Biochemist: The target is a SurA N-terminal domain-containing protein from Bacteroides.

Target sequence: MKYLIFLYFFFLCSCSNRDKSIVAEVNGYEISASELSRLTTQETFDLLNTAYEIKLKALDDLIKHKLIEQEAAAVGKTFNVFLDDYVKEMINGKEDSLLMMFGSVDERVLHSRERLSKVSSGSIEGNISLRNDIRAAVIQHLADSLYNKADIKRYP

Starting binder: NFKDLKNIEDLKYYYREIKQSFREVKSGSMSVDDIRDRIEELEQILEDLSEILPEVAGDIKKSFKTRLLIKVAQEIVEYLRFKLRMMQSN

Backbone model:
């Protein structure tokens, strides 16, 4: 959040090469400061910021992916094998308690439970979707835990 | 003129829909079904915007906004497809 605001302020305060300064890049399209001044409305500026925030979200996802890779490597496993084993151990005999725990705090598990409760029993696709959402919630919880413990340095 | 007003209202609608999609991305709690539904909605929005783009080609501000809406919607779709693969990997 604060480096987003700092980056925004930096682009607005860069006055010395204003006409040739690149303030954003969207799929390879470079936007200069002078072009931005001519074309900017509130909505277009908001869209440029949104494109930047999507990239920050992807960076966080990559950091979490790398953290899980490091945990897997520590026990001599690949990423997918480590996650499959971790999920299997977490769920082993605990599916009902995990459903209760994540169903109160995880929107995807709550939504899948509500959807499944409205179909007749025997919905194979609905049950697969719920299991996938529980798996995703377990993995997200692992990733968040590793993220919160890690020494992470980001460079501007 | 009527076509100009329609295009203005359409661009406002798509702006709001794309921003809502991004808010869902930020929440981090989309289910597999939510992701699939949002991709379908955004792909329809992309088709609609591709039809608007030539109609606004003579207006540099509207053309820039339309291209930017397309780019942001494409980025959200690519992110959602990545997320979907991660959630379904085995």
């Amino acid at each position: 959040m604060k480096y987003l605001i700092f980056l925004y302020f930096f682009f607005l305060c860069s006055c010395s090469n204003r006409d040739k300064s690149i303030v954003a890049e969207v799929n390879g399209y470079e936007i200069s400061a002078s072009e931005l001044s001519r074309l900017t409305t509130q909505e277009t500026f908001d869209l440029l910021n949104t494109a930047y925030e999507i990239k920050l979200k992807a960076l966080d996802d990559l950091i979490k992916h790398k953290l899980i890779e490091q945990e897997a490597a520590a026990v001599g496993k690949t990423f997918n094998v480590f996650l499959d084993d971790y999920v299997k151990e977490m769920i082993n005999g605990k599916e009902d308690s995990l459903l209760m725990m994540f169903g109160s705090v995880d929107e995807r598990v709550l939504h899948s439970r509500e959807r499944l409760s409205k179909v007749s029993s025997g919905s194979i696709e609905g049950n697969i979707s719920l299991r996938n959402d529980i798996r995703a919630a377990v993995i997200q919880h692992l990733a968040d835990s590793l993220y919160n413990k890690a020494d992470i340095k980001r460079y501007p | 003129n009527f076509k100009d007003l329609k295009n203005i209202e359409d661009l406002k609608y798509y702006y709001r829909e794309i921003k809502q999609s991004f808010r869902e991305v930020k929440s981090g709690s989309m289910s597999v079904d939510d992701i699939r539904d949002r991709i379908e909605e955004l792909e329809q929005i992309l088709e609609d915007l591709s039809e608007i783009l030539p109609e606004v080609a003579g207006d540099i501000k509207k053309s820039f906004k339309t291209r930017l809406l397309i780019k942001v919607a494409q980025e959200i779709v690519e992110y959602l497809r990545f997320k979907l693969r991660m959630m379904q990997s085995n």

Every structure and binding outcome here is predicted from a modeled interface, not measured. What does K19F/V25I do to the binder?

Structural biologist: Predicted binding is about the same, so the starting design remains the reference, our best so far. Binder Lys19 forms a salt bridge with target Asp46, whereas phenylalanine only grazes target Thr50. Position 25 brushes target Lys57 either way. The bridge seems dispensable in this pairing.

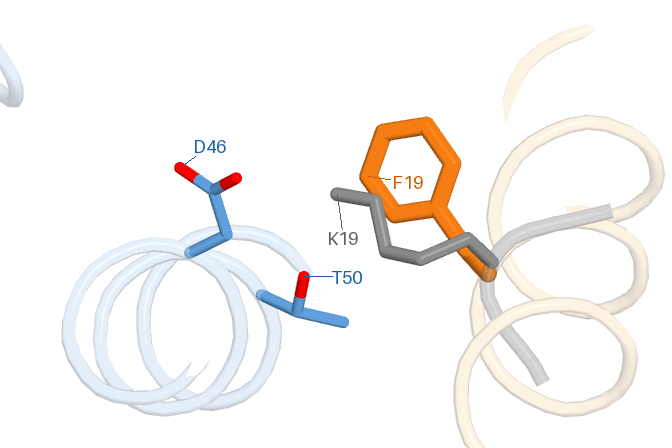
K19F beside target Asp46 and Thr50, with the old side chain gray, the new one orange and target residues blue. Only one of the repeated predictions is pictured each time, with dashes for its possible hydrogen bonds; the description keeps to bonds found in a majority of the models.

Biochemist: What about K65L/M87F?

Structural biologist: It is a far better predicted binder and becomes the reference. Binder Leu65 gives up lysine's salt bridge to target Glu43 but stays against Thr44. Where methionine met target Ala136, Phe87 also reaches Ile139 and makes a backbone hydrogen bond to Arg135. Binder Phe82 gains contact with target His65 too. Broader nonpolar packing may explain the gain, though neither substitution is isolated.

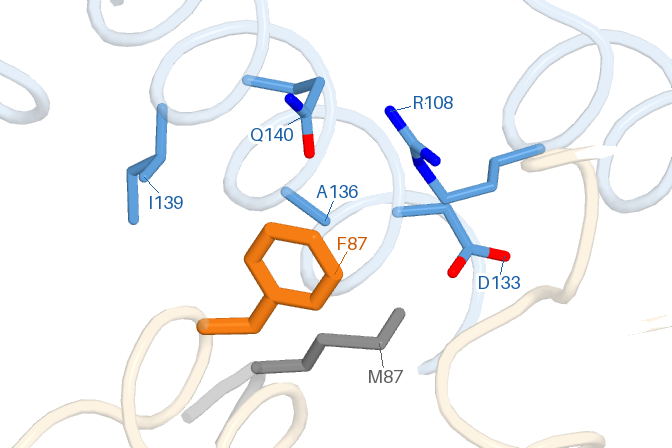
M87F with target Ala136, Ile139 and Gln140.

Biochemist: How does V32M/K83E fare?

Structural biologist: It is predicted to bind worse and is dropped. Binder Met32 adds contacts with target Arg108 and Ala136. However, binder Lys83 had a salt bridge to target Asp61 and a hydrogen bond to Gln140. Glutamate loses both and brings negative charge near Asp61, a plausible source of repulsion.

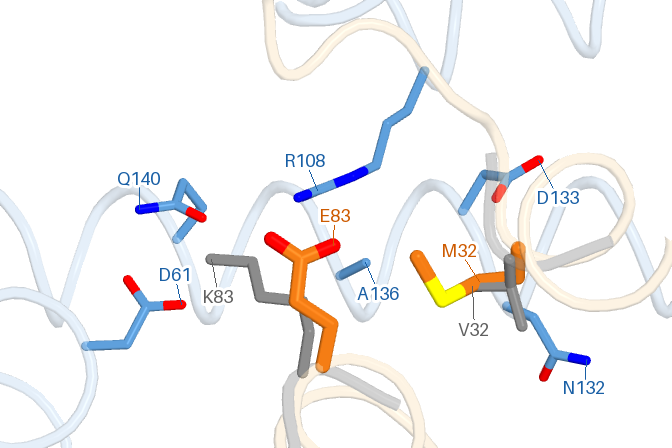
V32M/K83E with target Asp61, Arg108, Ala136 and Gln140.

Biochemist: And L65V/N90Y?

Structural biologist: That design is far inferior by the score, so the reference stands. Binder Val65 still meets target Thr44, while Tyr90 loses asparagine's faint contacts with target Asn80 and Asp84. Binder Met86 also leaves target Ile139. These modest changes don't readily explain so large a drop.

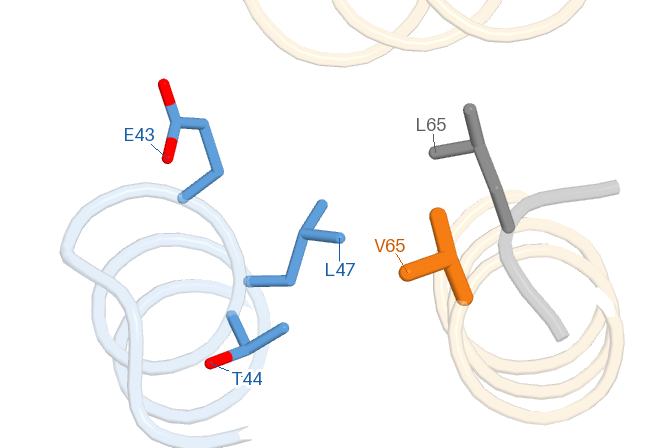
L65V near target Glu43, Thr44 and Leu47.

Biochemist: What happens with Y15R/Y79V?

Structural biologist: The prediction hardly moves, and neither is kept. Binder Arg15 retains tyrosine's contacts with target Glu43 and Leu47, but not its hydrogen bond to Asp46. Binder Tyr79 lay against target Lys57, Ala58 and Asp61, hydrogen bonding to the last; valine only skims them. Neither ring appears essential here.

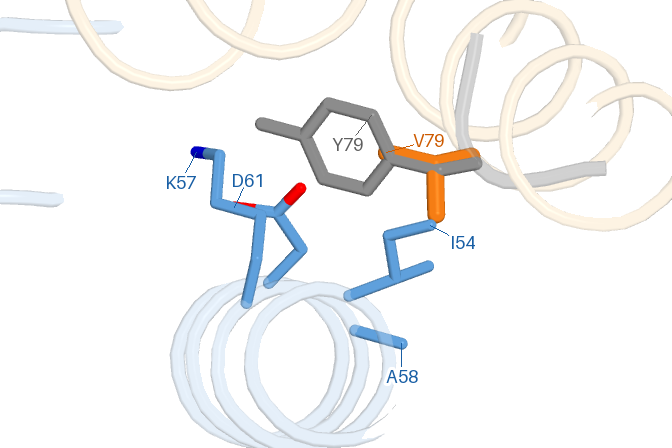
Y79V with target Ile54, Lys57, Ala58 and Asp61.

Biochemist: Does D33S/F64Y change anything?

Structural biologist: It is about as likely to bind, by the model, so the reference holds. Serine forfeits binder Asp33's salt bridge to target Arg115 and hydrogen bond to Ser129. Binder Tyr64 keeps phenylalanine's contact with target Thr44 but loses Leu39. Those lost interactions may contribute little.

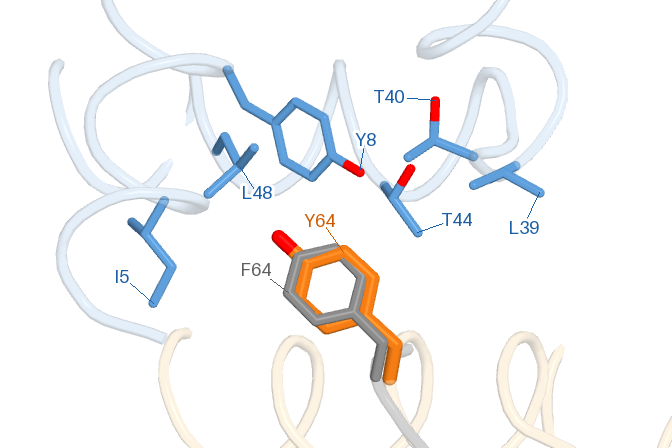
F64Y near target Leu39, Thr40 and Thr44.

Biochemist: The next step is Y79G/F87L. How does it compare?

Structural biologist: It is a poorer predicted binder and is set aside. Binder Leu87 preserves phenylalanine's contacts, but Gly79 loses tyrosine's hold on target Lys57, Ala58 and Asp61. The salt bridge from binder Lys83 to target Asp61 also disappears. Glycine may leave a gap and loosen the binder's third helix.

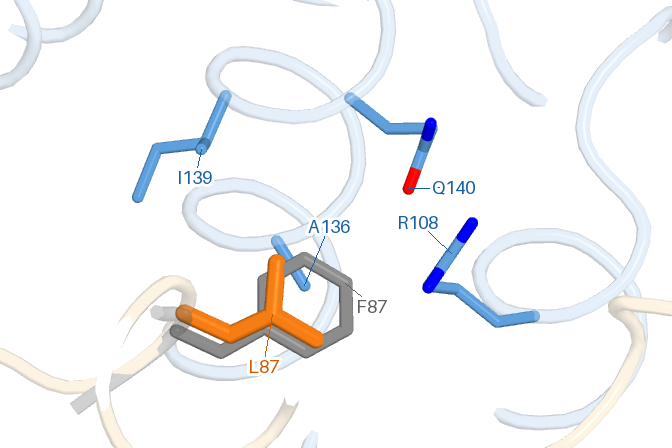
F87L with target Ala136, Ile139 and Gln140.

Biochemist: What comes of V32A/F87M?

Structural biologist: The model makes it far less likely to bind, and it is discarded. Binder Val32 touched target Asn132 and made a backbone hydrogen bond to Asp133, while Phe87 engaged target Arg135, Ala136 and Ile139. Neither replacement holds a stable contact, suggesting a weakened grip on that target helix.

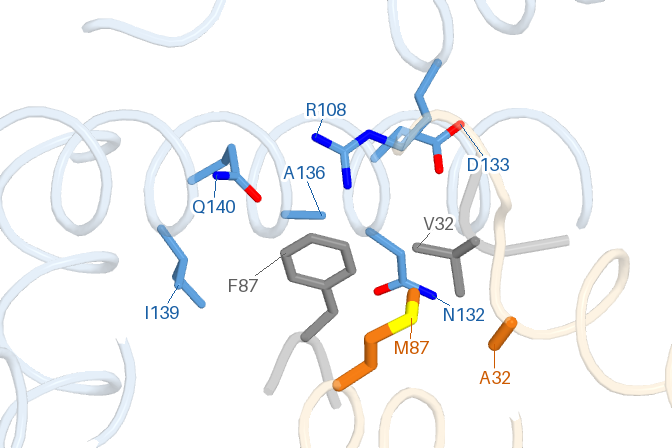
V32A/F87M with target Asn132, Asp133, Ala136 and Ile139.

Biochemist: And I60N/F87Y?

Structural biologist: It roughly ties by the score, leaving the reference unchanged. Binder Asn60 loses isoleucine's contact with target Leu39. Binder Tyr87 keeps phenylalanine's interactions and adds a hydrogen bond to target Gln140. Either ring seems to fit, although a gain and a loss could be canceling.

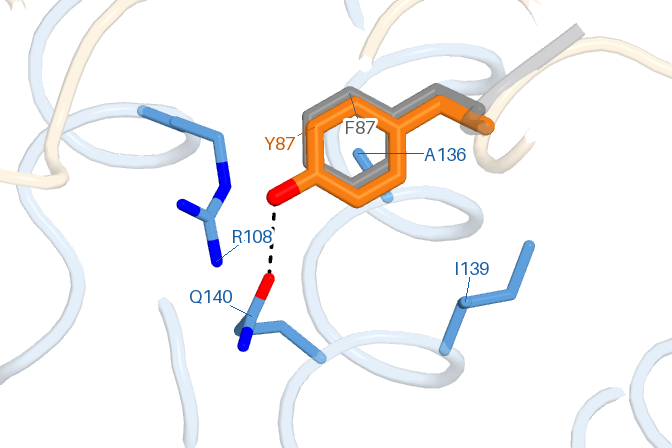
F87Y beside target Ala136, Ile139 and Gln140.

Biochemist: How about V32Y/S89E?

Structural biologist: It is predicted to bind far worse and isn't retained. Binder Tyr32 keeps valine's contacts, and Glu89 loses only serine's light touch on target Asp84 and Arg135. Elsewhere, binder Phe82, Lys83 and Met86 lose target His65, Gln140 and Ile139, respectively, so the cost may come from a shift of the third helix.

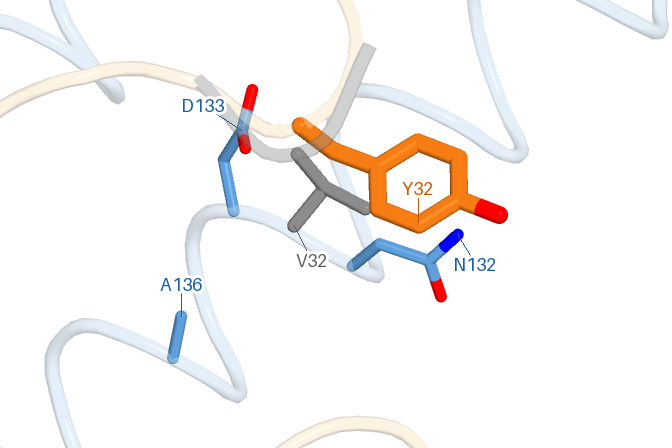
V32Y with target Asn132, Asp133 and Ala136.

Biochemist: What does Y15N/M86L give?

Structural biologist: A poorer predicted binder, so the reference stays. Binder Leu86 keeps target Ile139 and adds Phe79. But binder Asn15 scarcely reaches target Glu43 and Leu47, and lacks tyrosine's hydrogen bond to Asp46. Since arginine was tolerated without that bond, reach may be what matters at position 15.

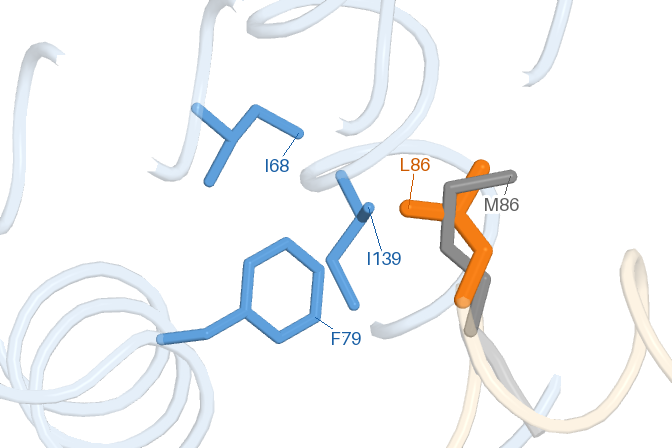
M86L near target Ile68, Phe79 and Ile139.

Biochemist: And E75A/F87M?

Structural biologist: By the score it is far inferior, and neither substitution carries forward. Binder Ala75 still touches target Ile54 but cannot make glutamate's salt bridge to Lys55. Binder Met87 merely grazes target Arg108 and Ala136, losing Ile139 and the backbone bond to Arg135. Either change could contribute.

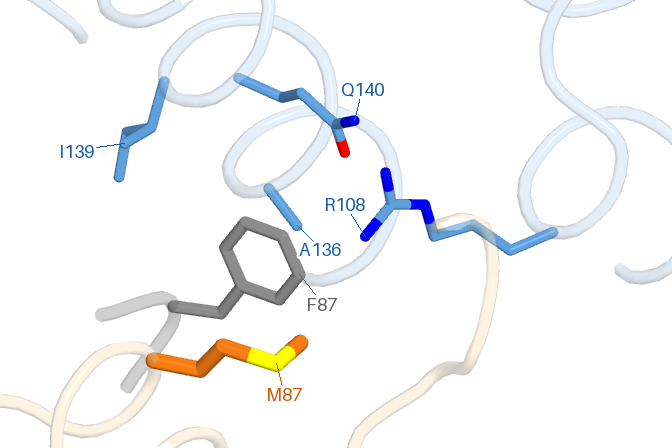
F87M with target Arg108, Ala136 and Ile139.

Biochemist: Where does Y79V/K83R land?

Structural biologist: It is predicted to bind better and becomes the reference. Binder Val79 keeps only target Ala58 among tyrosine's partners. Binder Arg83 loses lysine's hydrogen bond to target Gln140, but lies against Asp61 while preserving the salt bridge. Arginine's broad charged group may suit that aspartate, perhaps helped by the smaller neighbor.

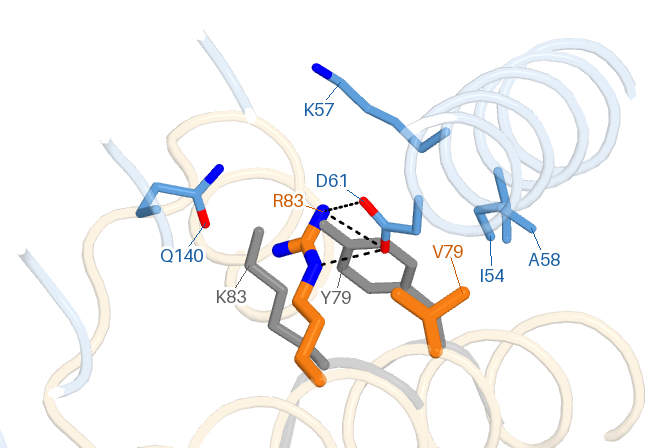
Y79V/K83R with target Ala58, Asp61 and Gln140.

Biochemist: What does F64H/F87M do from there?

Structural biologist: It is less likely to bind, by the model, and is dropped. Binder Phe64 touched target Leu4, Leu7 and Thr44; the more polar histidine just brushes Thr44. Binder Met87 holds target Arg135 and Ala136 but again misses Ile139. Reduced nonpolar contact at either site could be responsible.

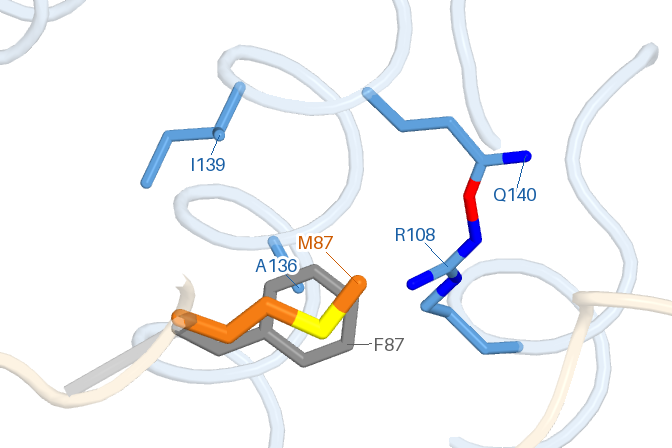
F87M near target Ala136, Ile139 and Gln140.

Biochemist: How does L68N/E75D compare?

Structural biologist: Predicted binding is essentially level, so the reference remains. Binder Leu68 spanned target Thr44, Leu47 and Leu48, whereas asparagine keeps only Leu47. Binder Asp75 rests against target Ile54, which glutamate only skims in this reference. The effects may be small or offsetting.

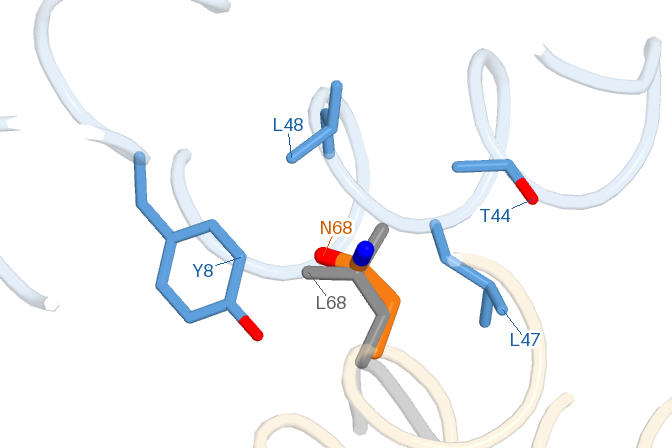
L68N with target Thr44, Leu47 and Leu48.

Biochemist: What about S27K/F64L?

Structural biologist: This step is superior by the score and gives the new reference. Binder Ser27 had no stable partner, while lysine forms a salt bridge with target Glu107. Binder Leu64 keeps target Thr44 but not Leu4 or Leu7, and binder Lys26 regains a bridge to target Glu53. Charge pairing plausibly helps, though leucine's share is unresolved.

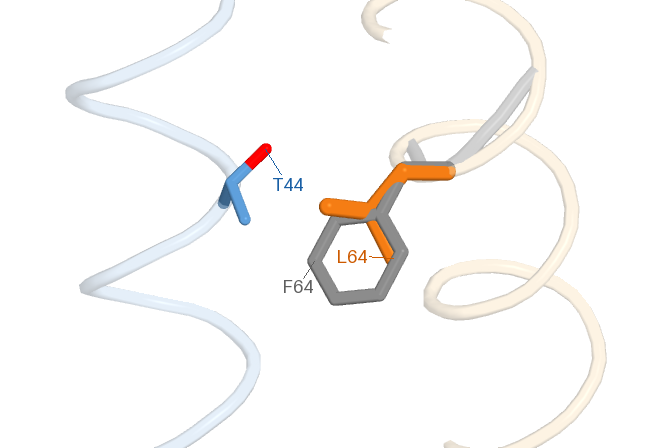
F64L beside target Thr44, with the old binder laid onto the new pose.

Biochemist: And E75T/V79S?

Structural biologist: It is a far poorer predicted binder and is discarded. Binder Thr75 maintains contact with target Ile54, but Ser79 loses valine's contact with target Ala58. Binder Arg83 sits less snugly against target Asp61 and comes near the positive Lys57. That repulsion and the lost packing may both contribute.

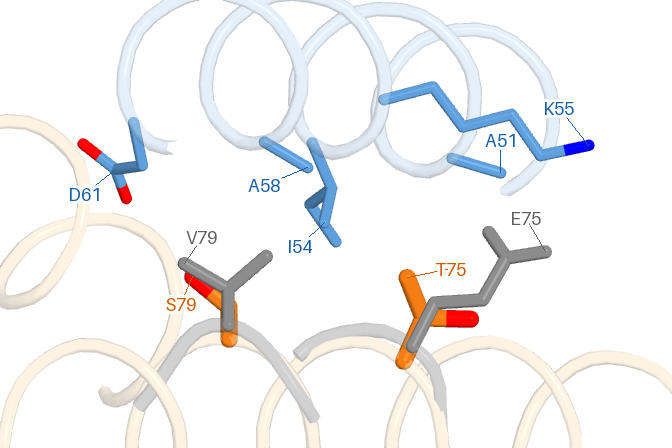
E75T/V79S with target Ile54, Ala58 and Asp61.

Biochemist: What happens with K26V/L68V?

Structural biologist: It is predicted to bind about equally well, and neither is kept. Binder Val26 trades lysine's salt bridge with target Glu53 for a backbone hydrogen bond to Lys57. Binder Val68 loses target Thr44 but retains Leu47 and Leu48, so a smaller side chain seems tolerable there.

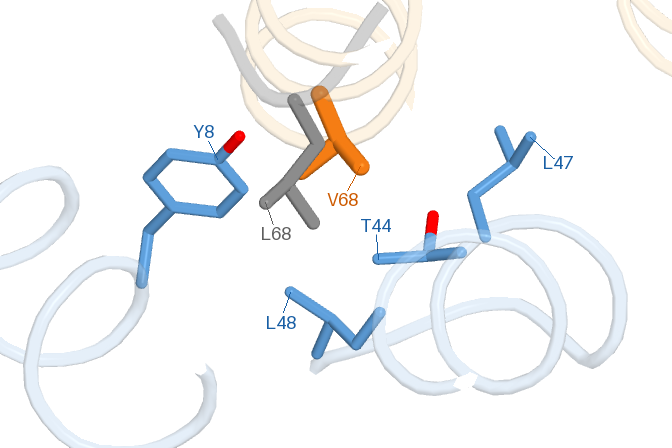
L68V near target Thr44, Leu47 and Leu48.

Biochemist: Which design is best overall?

Structural biologist: The one carrying S27K/F64L/K65L/Y79V/K83R/M87F. It is predicted to bind far better than the start, with a confidently modeled interface.

Final binder: NFKDLKNIEDLKYYYREIKQSFREVKKGSMSVDDIRDRIEELEQILEDLSEILPEVAGDIKKSLLTRLLIKVAQEIVEVLRFRLRMFQSN

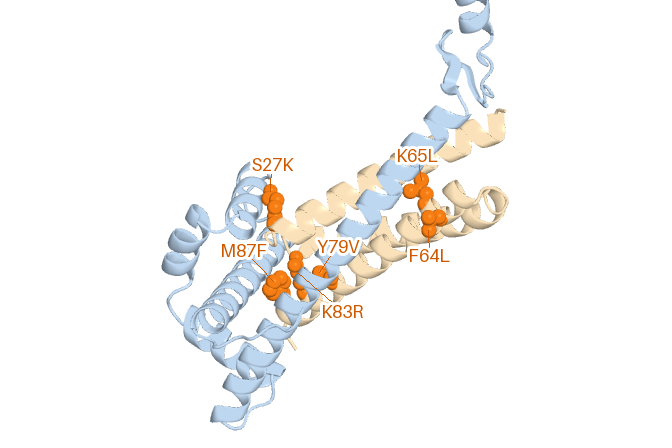
The whole final complex, with the target pale blue, the binder pale orange and side chains that differ from the start as orange spheres.

Biochemist: So what does this target want from a binder?

Structural biologist: Substitutions came in pairs, so individual preferences are inferences. The predictions favor an aromatic ring at binder position 87 against target Ala136 and Ile139, arginine at 83 facing target Asp61, and lysine at 27 facing target Glu107. They also favor leucines at 64 and 65 near target Thr40 to Thr44, valine at 79 against target Ala58, valine at 32 beside target Asn132, and a long side chain at 15 reaching target Glu43 and Leu47.

Binder Phe22, Leu69, Val72 and Ile76 supply nonpolar contacts along target Leu47 to Ile54, and binder Phe82 meets target His65, though none was varied. Binder positions 19, 26, 33, 60 and 68 appear more forgiving.

The predictions disfavor designs with a negative charge at 83, methionine or leucine at 87, glycine or serine at 79, asparagine at 15, histidine at 64, valine at 65, or any replacement tried for binder Val32.